# Substitutions in a minibinder against a collagen-like protein

The target was a collagen-like protein from a Flavobacteriales bacterium, possibly a single domain of it. Its site combined an N-terminal helix, a strand and neighbouring loops.

Target sequence: MKTFKKTVLLTLIASISLLFSCAKDGKDGAPGPAGQAGNANVKSQIFDVNSWNWSSNQTNLNATIISNTIVNSGSVMVYMETSAYSGVWAALPLSFSGTEVIYAYSASNVNIVANPQPTSLERFKVVAVASSARIANPNVDYTNYEEVKATFNLKD

Starting 91-residue minibinder: HEKKKYRFTFEFIISENDSIVIKGILDTEDGVAKLTFYRNINGILTELGPVAIVADLEEEDLDLIAELFKMEYEKKYGKKLEVKKEIIEIN

Predicted starting complex, target first:
């Protein structure tokens, strides 16, 4: 669906362009509970995002586990759980059946762009992986949340 | 689609010694690219911080990324950008 791809891509690029000034994107989202790390090199944080937290197909997660070091040399994965399928964490980016969800990250922030805009509660799990943890675990399939959880001893 | 990878670099010239650079690799098998943003001052690249993870991309969509960024930057800051694009197949 080229229309959906253009919409989320345009929205994400527009959001990133704001980062070339001192002005911040609108309000920060409410912080989730402090993440529980499986170890010092891998941390996670869960965010509940209600329909009213979205504006113009996007929302921002105050992902305090994302340091400048994680941005520069580490990795950030984001997983999404819909209320209809509790306990199933699908890796972003998602693109199927008219739905697309992509993201960008920076220090202390994850910007999620979704089309169509969610109308129900959506949960996101942000996982920050230090470079050393990624190097020590080169064969992990990061699109498979259960494998990531098991490898890094993450908690739900 | 045949499994191909593309390395791309888009440079947006602000002035003679000042540009913004987007770099990434597209793997057409999964259609996902990681976009990294830099400021280039006198040939020295410094990461700007944001990293974007985008999906459902084909080779022709890389040009669209460059044109969207140019359009949004010019709209926001009122400064016309010259764009240099490099897309290289790397297997």

Initially, the binder's helix 1 lay against target L9, L10, I13 and F20, while its strand 4 formed backbone hydrogen bonds with target Y103 and Y105. All structures and binding effects here were computed, not measured. Each candidate was built from and compared with the baseline, the best design so far.

## A52->M + Y73->F

With A52->M + Y73->F, the binder was predicted to hold the target more weakly. Binder A52, on strand 4, had grazed target L12, I16, Y103 and A104, and Y73, on helix 1, had rested against target F20. Methionine may have crowded that arrangement, but the candidate had no reliable pose to inspect. The baseline stood.

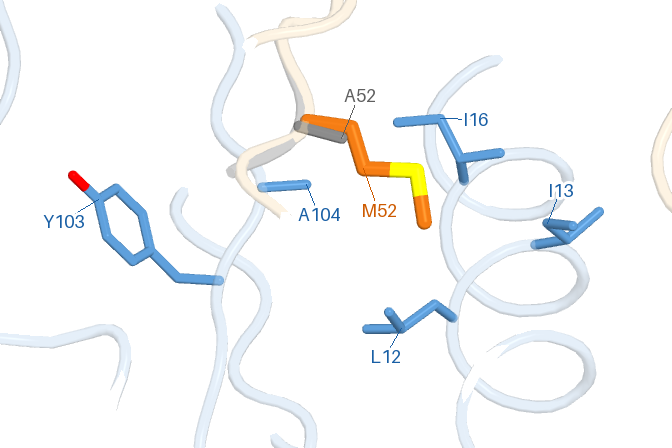
A52->M near target L12, I16, Y103 and A104, with the old side chain gray, the new one orange and target residues blue. The close-ups each come from a single predicted structure, whose polar contacts are dashed; the discussion ignores those that don't recur across predictions.

## K34->S + A52->M + E72->Q

For K34->S + A52->M + E72->Q, predicted binding was far looser. Binder K34, on strand 3, had lightly touched target G74 and Y105, while E72, on helix 1, had met target L10 and A14. Methionine 52 again accompanied an uncertain pose, although its effect was never isolated. The candidate was discarded.

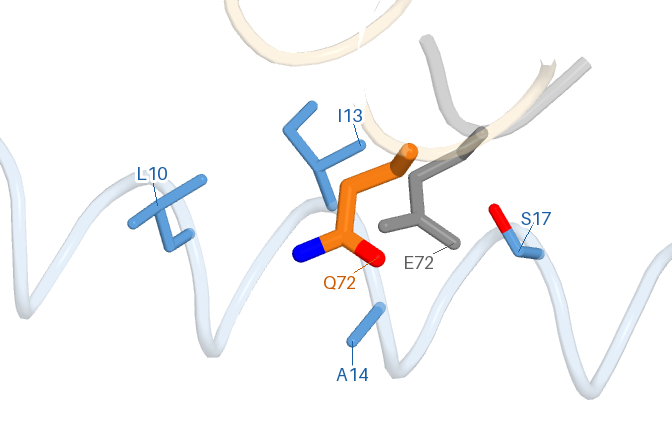
E72->Q beside target L10, I13, A14 and S17.

## G49->V + I53->W + K76->S

When G49->V + I53->W + K76->S was introduced, the modelled complex was much weaker. On binder strand 4, G49 had skimmed target V71, and I53 had nestled against target P93, Y103 and Y105. Helix residue K76 had contacted target L18. Tryptophan's bulk may have disturbed the strand pairing, but no dependable pose emerged, and none was kept.

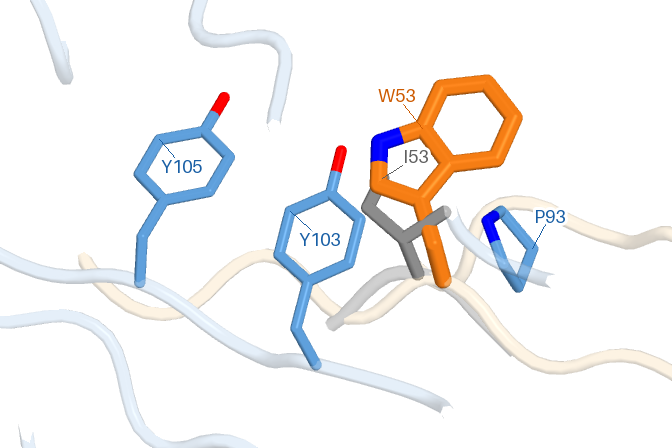
I53->W near target P93, Y103 and Y105.

## V51->E

With V51->E, the predicted hold was far weaker. Binder V51, on strand 4, had both leaned on target Y105 and hydrogen-bonded to its backbone. The candidate could not be placed confidently. Glutamate probably fitted poorly because it replaced a nonpolar, strand-favoring residue with a charge that is costly to bury. Valine stayed.

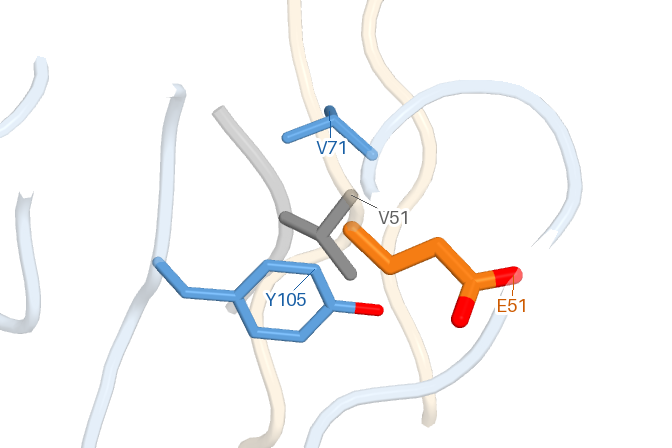
V51->E overlaid on the earlier pose, beside target V71 and Y105.

## A52->G + D56->N + F69->G

For A52->G + D56->N + F69->G, predicted binding was tighter. The pose shifted, and binder G52 took over from V51 in pairing with the backbone of target Y105. In the binder loop, D56 had sat near the like charge of target E100, whereas neutral N56 touched target P93 and made a backbone hydrogen bond to target K5. In helix 1, G69 gave up most of phenylalanine's contact with target I13 and F20.

Charge relief and the new strand register were both plausible causes. All three substitutions entered the baseline.

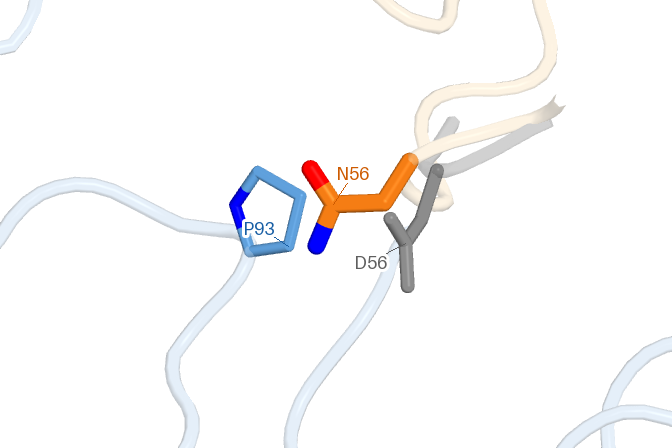
D56->N near target P93, with the old binder overlaid on the candidate's pose.

## F12->Y + L68->M

When F12->Y + L68->M was introduced, the modelled complex was tighter. Binder position 12, on strand 1, made no lasting target contact with either residue. In helix 1, L68 had met target L9 and L10, while M68 met L10 and I13. Both side chains suited this nonpolar surface, so the contacts did not clearly explain the gain. The pair was carried forward.

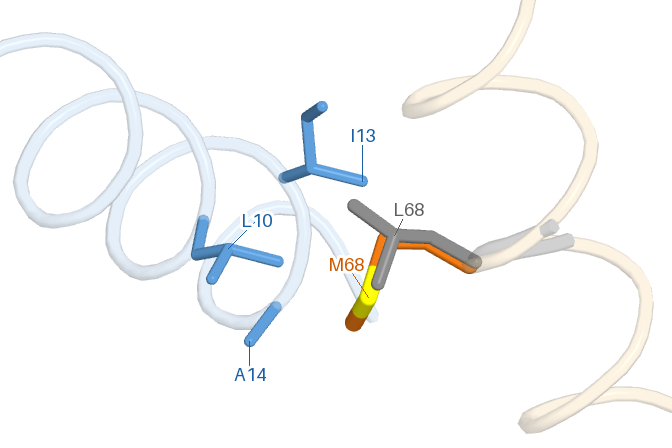
L68->M beside target L10, I13 and A14, with the old binder overlaid on the candidate's pose.

## K34->T + E60->W + D61->P

With K34->T + E60->W + D61->P, the predicted hold was much weaker. Binder K34 had hydrogen-bonded to the backbone of target V71 and G74, which the shorter threonine did not. In helix 1, W60 found no steady partner, and P61 lost aspartate's salt bridge with target K5. Proline can also distort helices. The pose moved, and the baseline was retained.

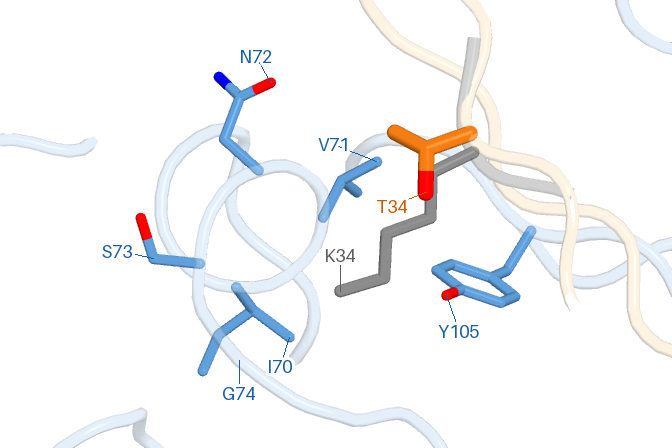
K34->T near target V71, N72, G74 and Y105.

## P50->E

For P50->E, predicted binding was tighter. Binder P50, on strand 4, had rested against target N68, V71 and N72. Glutamate added a hydrogen bond to N72, suggesting that this polar patch preferred a hydrogen-bonding partner. Elsewhere, binder K34 no longer sat near the like charge of target R134. E50 joined the baseline.

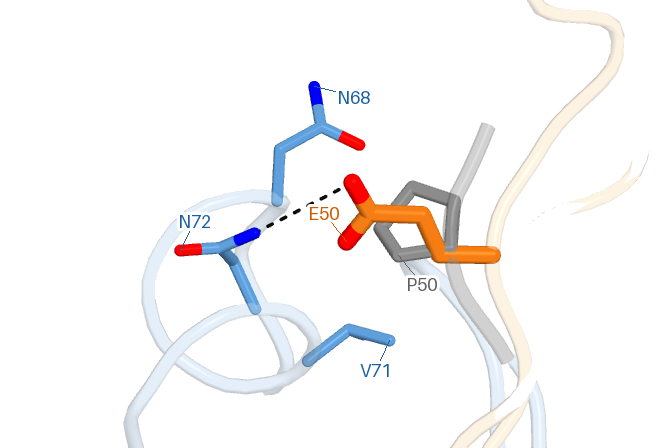
P50->E beside target N68, V71 and N72.

## K34->M + F37->M + D61->G

When K34->M + F37->M + D61->G was introduced, the modelled complex was weaker. On binder strand 3, M34 touched target V71 and Y105 but lost lysine's hydrogen bond to target G74. M37 kept phenylalanine's contact with target F20 but not I16. G61 lost the salt bridge to target K5. The pose shifted, and new nonpolar contacts apparently failed to repay these losses. The baseline stood.

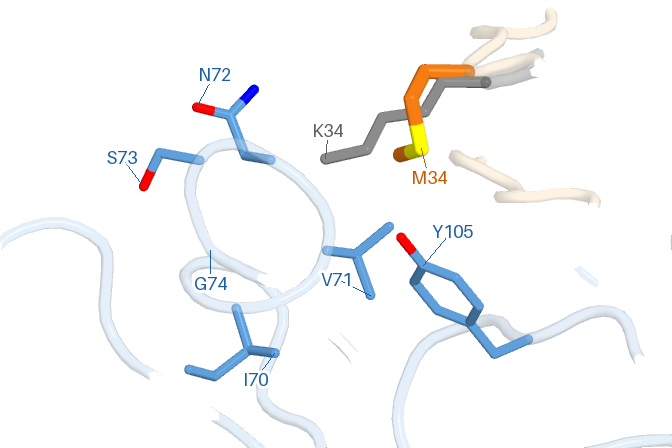
K34->M near target V71, N72, G74 and Y105.

## L48->M + M68->L + E72->D

With L48->M + M68->L + E72->D, the target was predicted to be held about equally tightly. On binder strand 4, M48 lost leucine's contact with target F20. In helix 1, L68 traded target A14 for L9, and the shorter D72 added hydrogen bonds to target S17 and the backbone of A14. Gains and losses may have cancelled, and the baseline was unchanged.

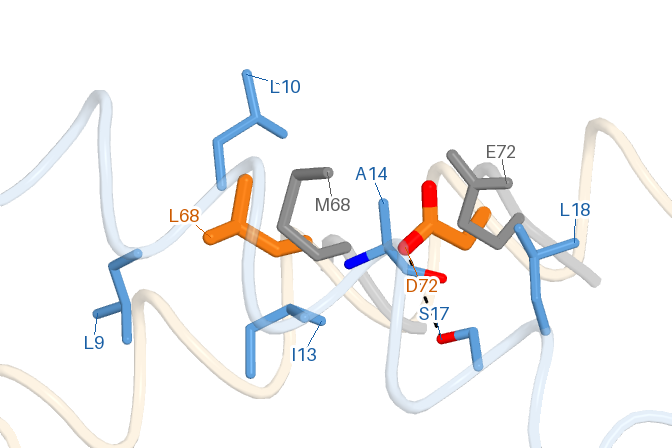
M68->L + E72->D along target L9, L10, I13, A14 and S17.

## L64->R + M68->L + G69->F

For L64->R + M68->L + G69->F, predicted binding was tighter. In binder helix 1, R64 exchanged leucine's packing against target K6, L9 and L10 for a hydrogen bond to the backbone of target F4. L68 covered target L9, L10 and I13, and the restored F69 lay against target I13, I16 and S17, where glycine had made little contact.

The ring probably filled space in the shifted pose, although the arginine could also have contributed. All three were adopted.

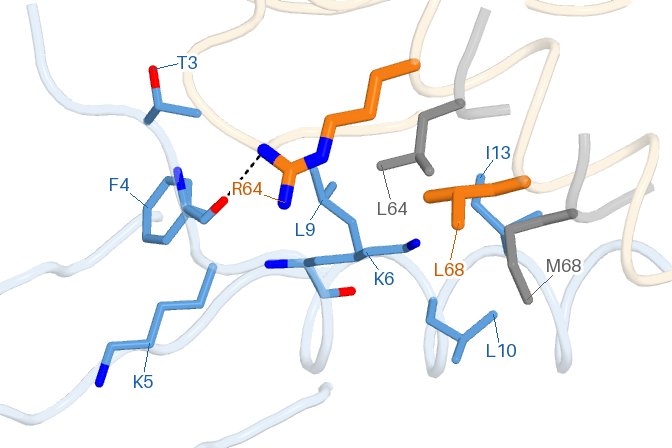
L64->R + M68->L near target F4, K6, L9, L10 and I13.

## G49->V + E50->L + E60->Y

When G49->V + E50->L + E60->Y was introduced, the modelled complex was weaker. Binder V49 only brushed target S106, and Y60 only brushed target K5. L50 touched target V71 and N72 but could not supply glutamate's hydrogen bond, consistent with a polar preference there. The candidate was dropped.

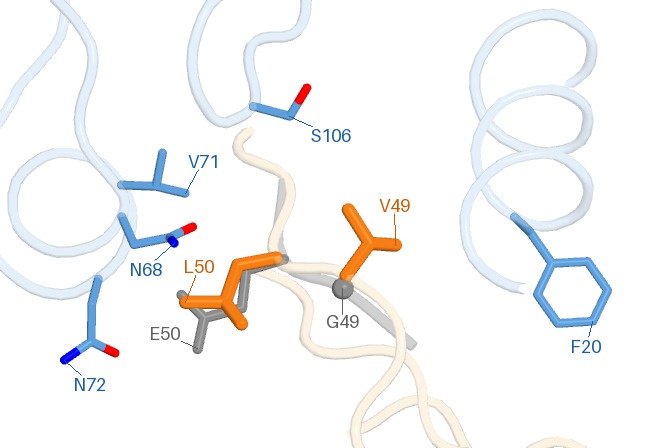
G49->V + E50->L near target F20, V71, N72 and S106.

## L68->W + M71->Q + E72->N

With L68->W + M71->Q + E72->N, the predicted hold was essentially unchanged. In binder helix 1, W68 kept leucine's partners and added target K6, while position 71 remained without steady contact. Binder N72 hydrogen-bonded to target S17 but left A14. This face seemed to tolerate extra bulk without rewarding it, and the baseline remained.

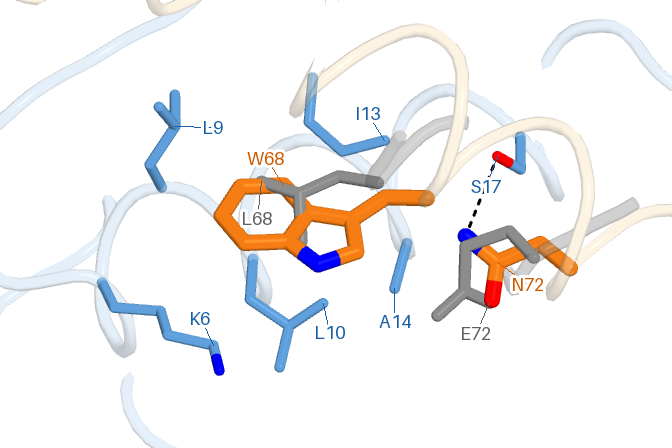
L68->W + E72->N along target K6, L9, L10, I13, A14 and S17.

## V32->Y + N56->L

For V32->Y + N56->L, predicted binding was looser. On binder strand 3, Y32 packed against and hydrogen-bonded to target Y105, which valine had only grazed. However, L56 lost asparagine's contact with target F4, and binder K34 switched its hydrogen bond from target G74 to N72. Leucine may have suited the loop less well, but the cause was unresolved. Neither was kept.

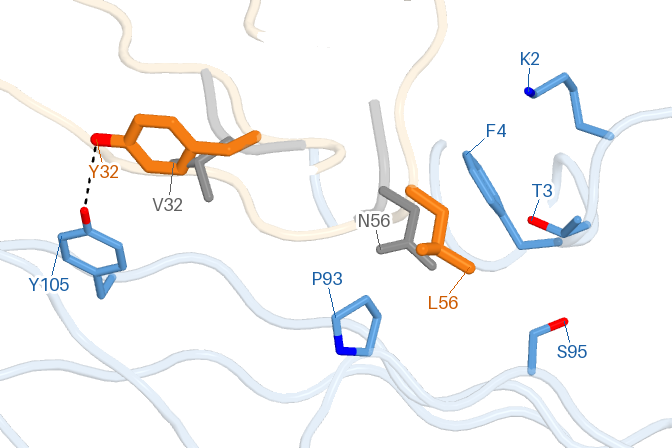
V32->Y + N56->L near target F4, P93 and Y105.

## L48->F + E60->K

When L48->F + E60->K was introduced, the modelled complex was about as tight as before. The larger binder F48 reached target C22 as well as F20, while K60 scarcely met target T3. Binder E50 lost its hydrogen bond to target N72, perhaps offsetting the added packing. The baseline stood.

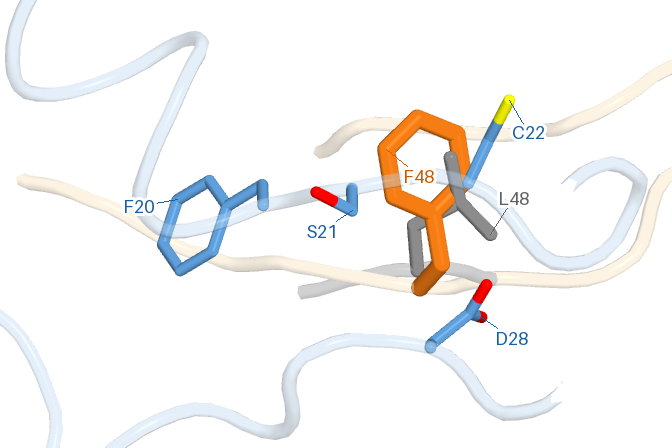
L48->F beside target F20, S21 and C22.

## G52->V + E60->N

With G52->V + E60->N, the predicted hold was about the same. Binder V52 preserved the backbone bond to target Y105 and added packing against it, while position 60 still lacked a steady partner. The shifted register therefore did not appear to require glycine. The baseline was retained.

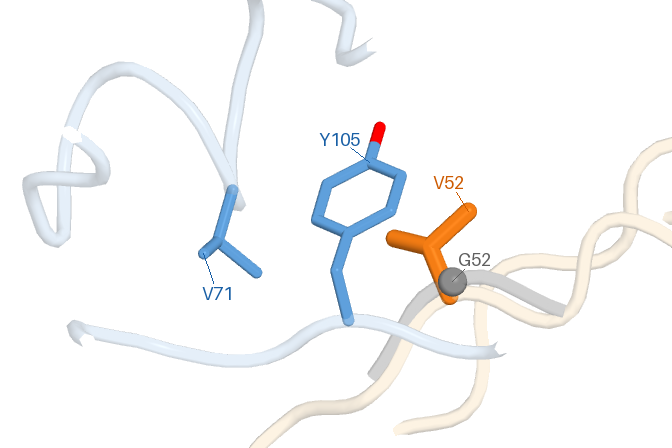
G52->V beside target V71 and Y105.

## The resulting design

The best design came from the L64->R + M68->L + G69->F candidate. It had a confidently modelled interface and was predicted to bind far better than the start, from which it differed by F12->Y + P50->E + A52->G + D56->N + L64->R.

Final sequence: HEKKKYRFTFEYIISENDSIVIKGILDTEDGVAKLTFYRNINGILTELGEVGIVANLEEEDLDRIAELFKMEYEKKYGKKLEVKKEIIEIN

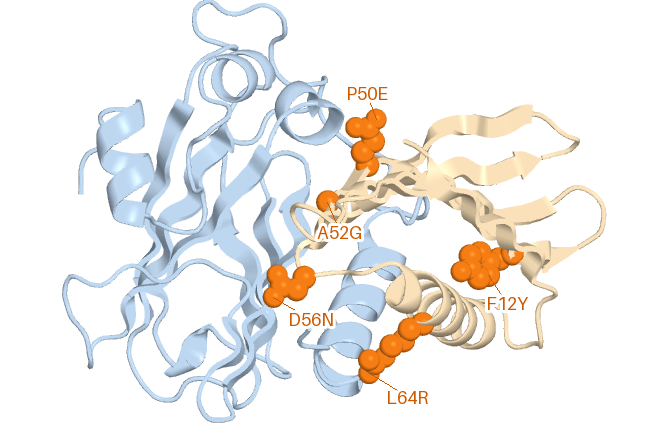
The whole final complex, with the target pale blue, the binder pale orange and side chains that differ from the start as orange spheres.

## What the predictions favored

The predictions favored nonpolar cover for the target's N-terminal helix and the adjoining F20. Binder L68 and F69 covered target L9, L10, I13 and I16, supported by F37, L48, V51 and I53. Extra bulk at binder 48 or 68 brought no evident gain. Binder G52 and V54 paired through their backbones with target Y105 and Y103, with valine also tolerated at 52.

Around this core, the favored binder residues were polar: glutamate at 50 for target N72, lysine at 34 and arginine at 64 for the target backbone, and neutral asparagine at 56. Binder position 72 accepted several polar residues near target S17.

The clearest thing to avoid was glutamate at binder 51, tested in the starting pose. Methionine at 52, tryptophan at 53, valine at 49, leucine at 50 or 56, and replacement of K34 or D61 also accompanied weaker predicted binding, though only in combination with other substitutions.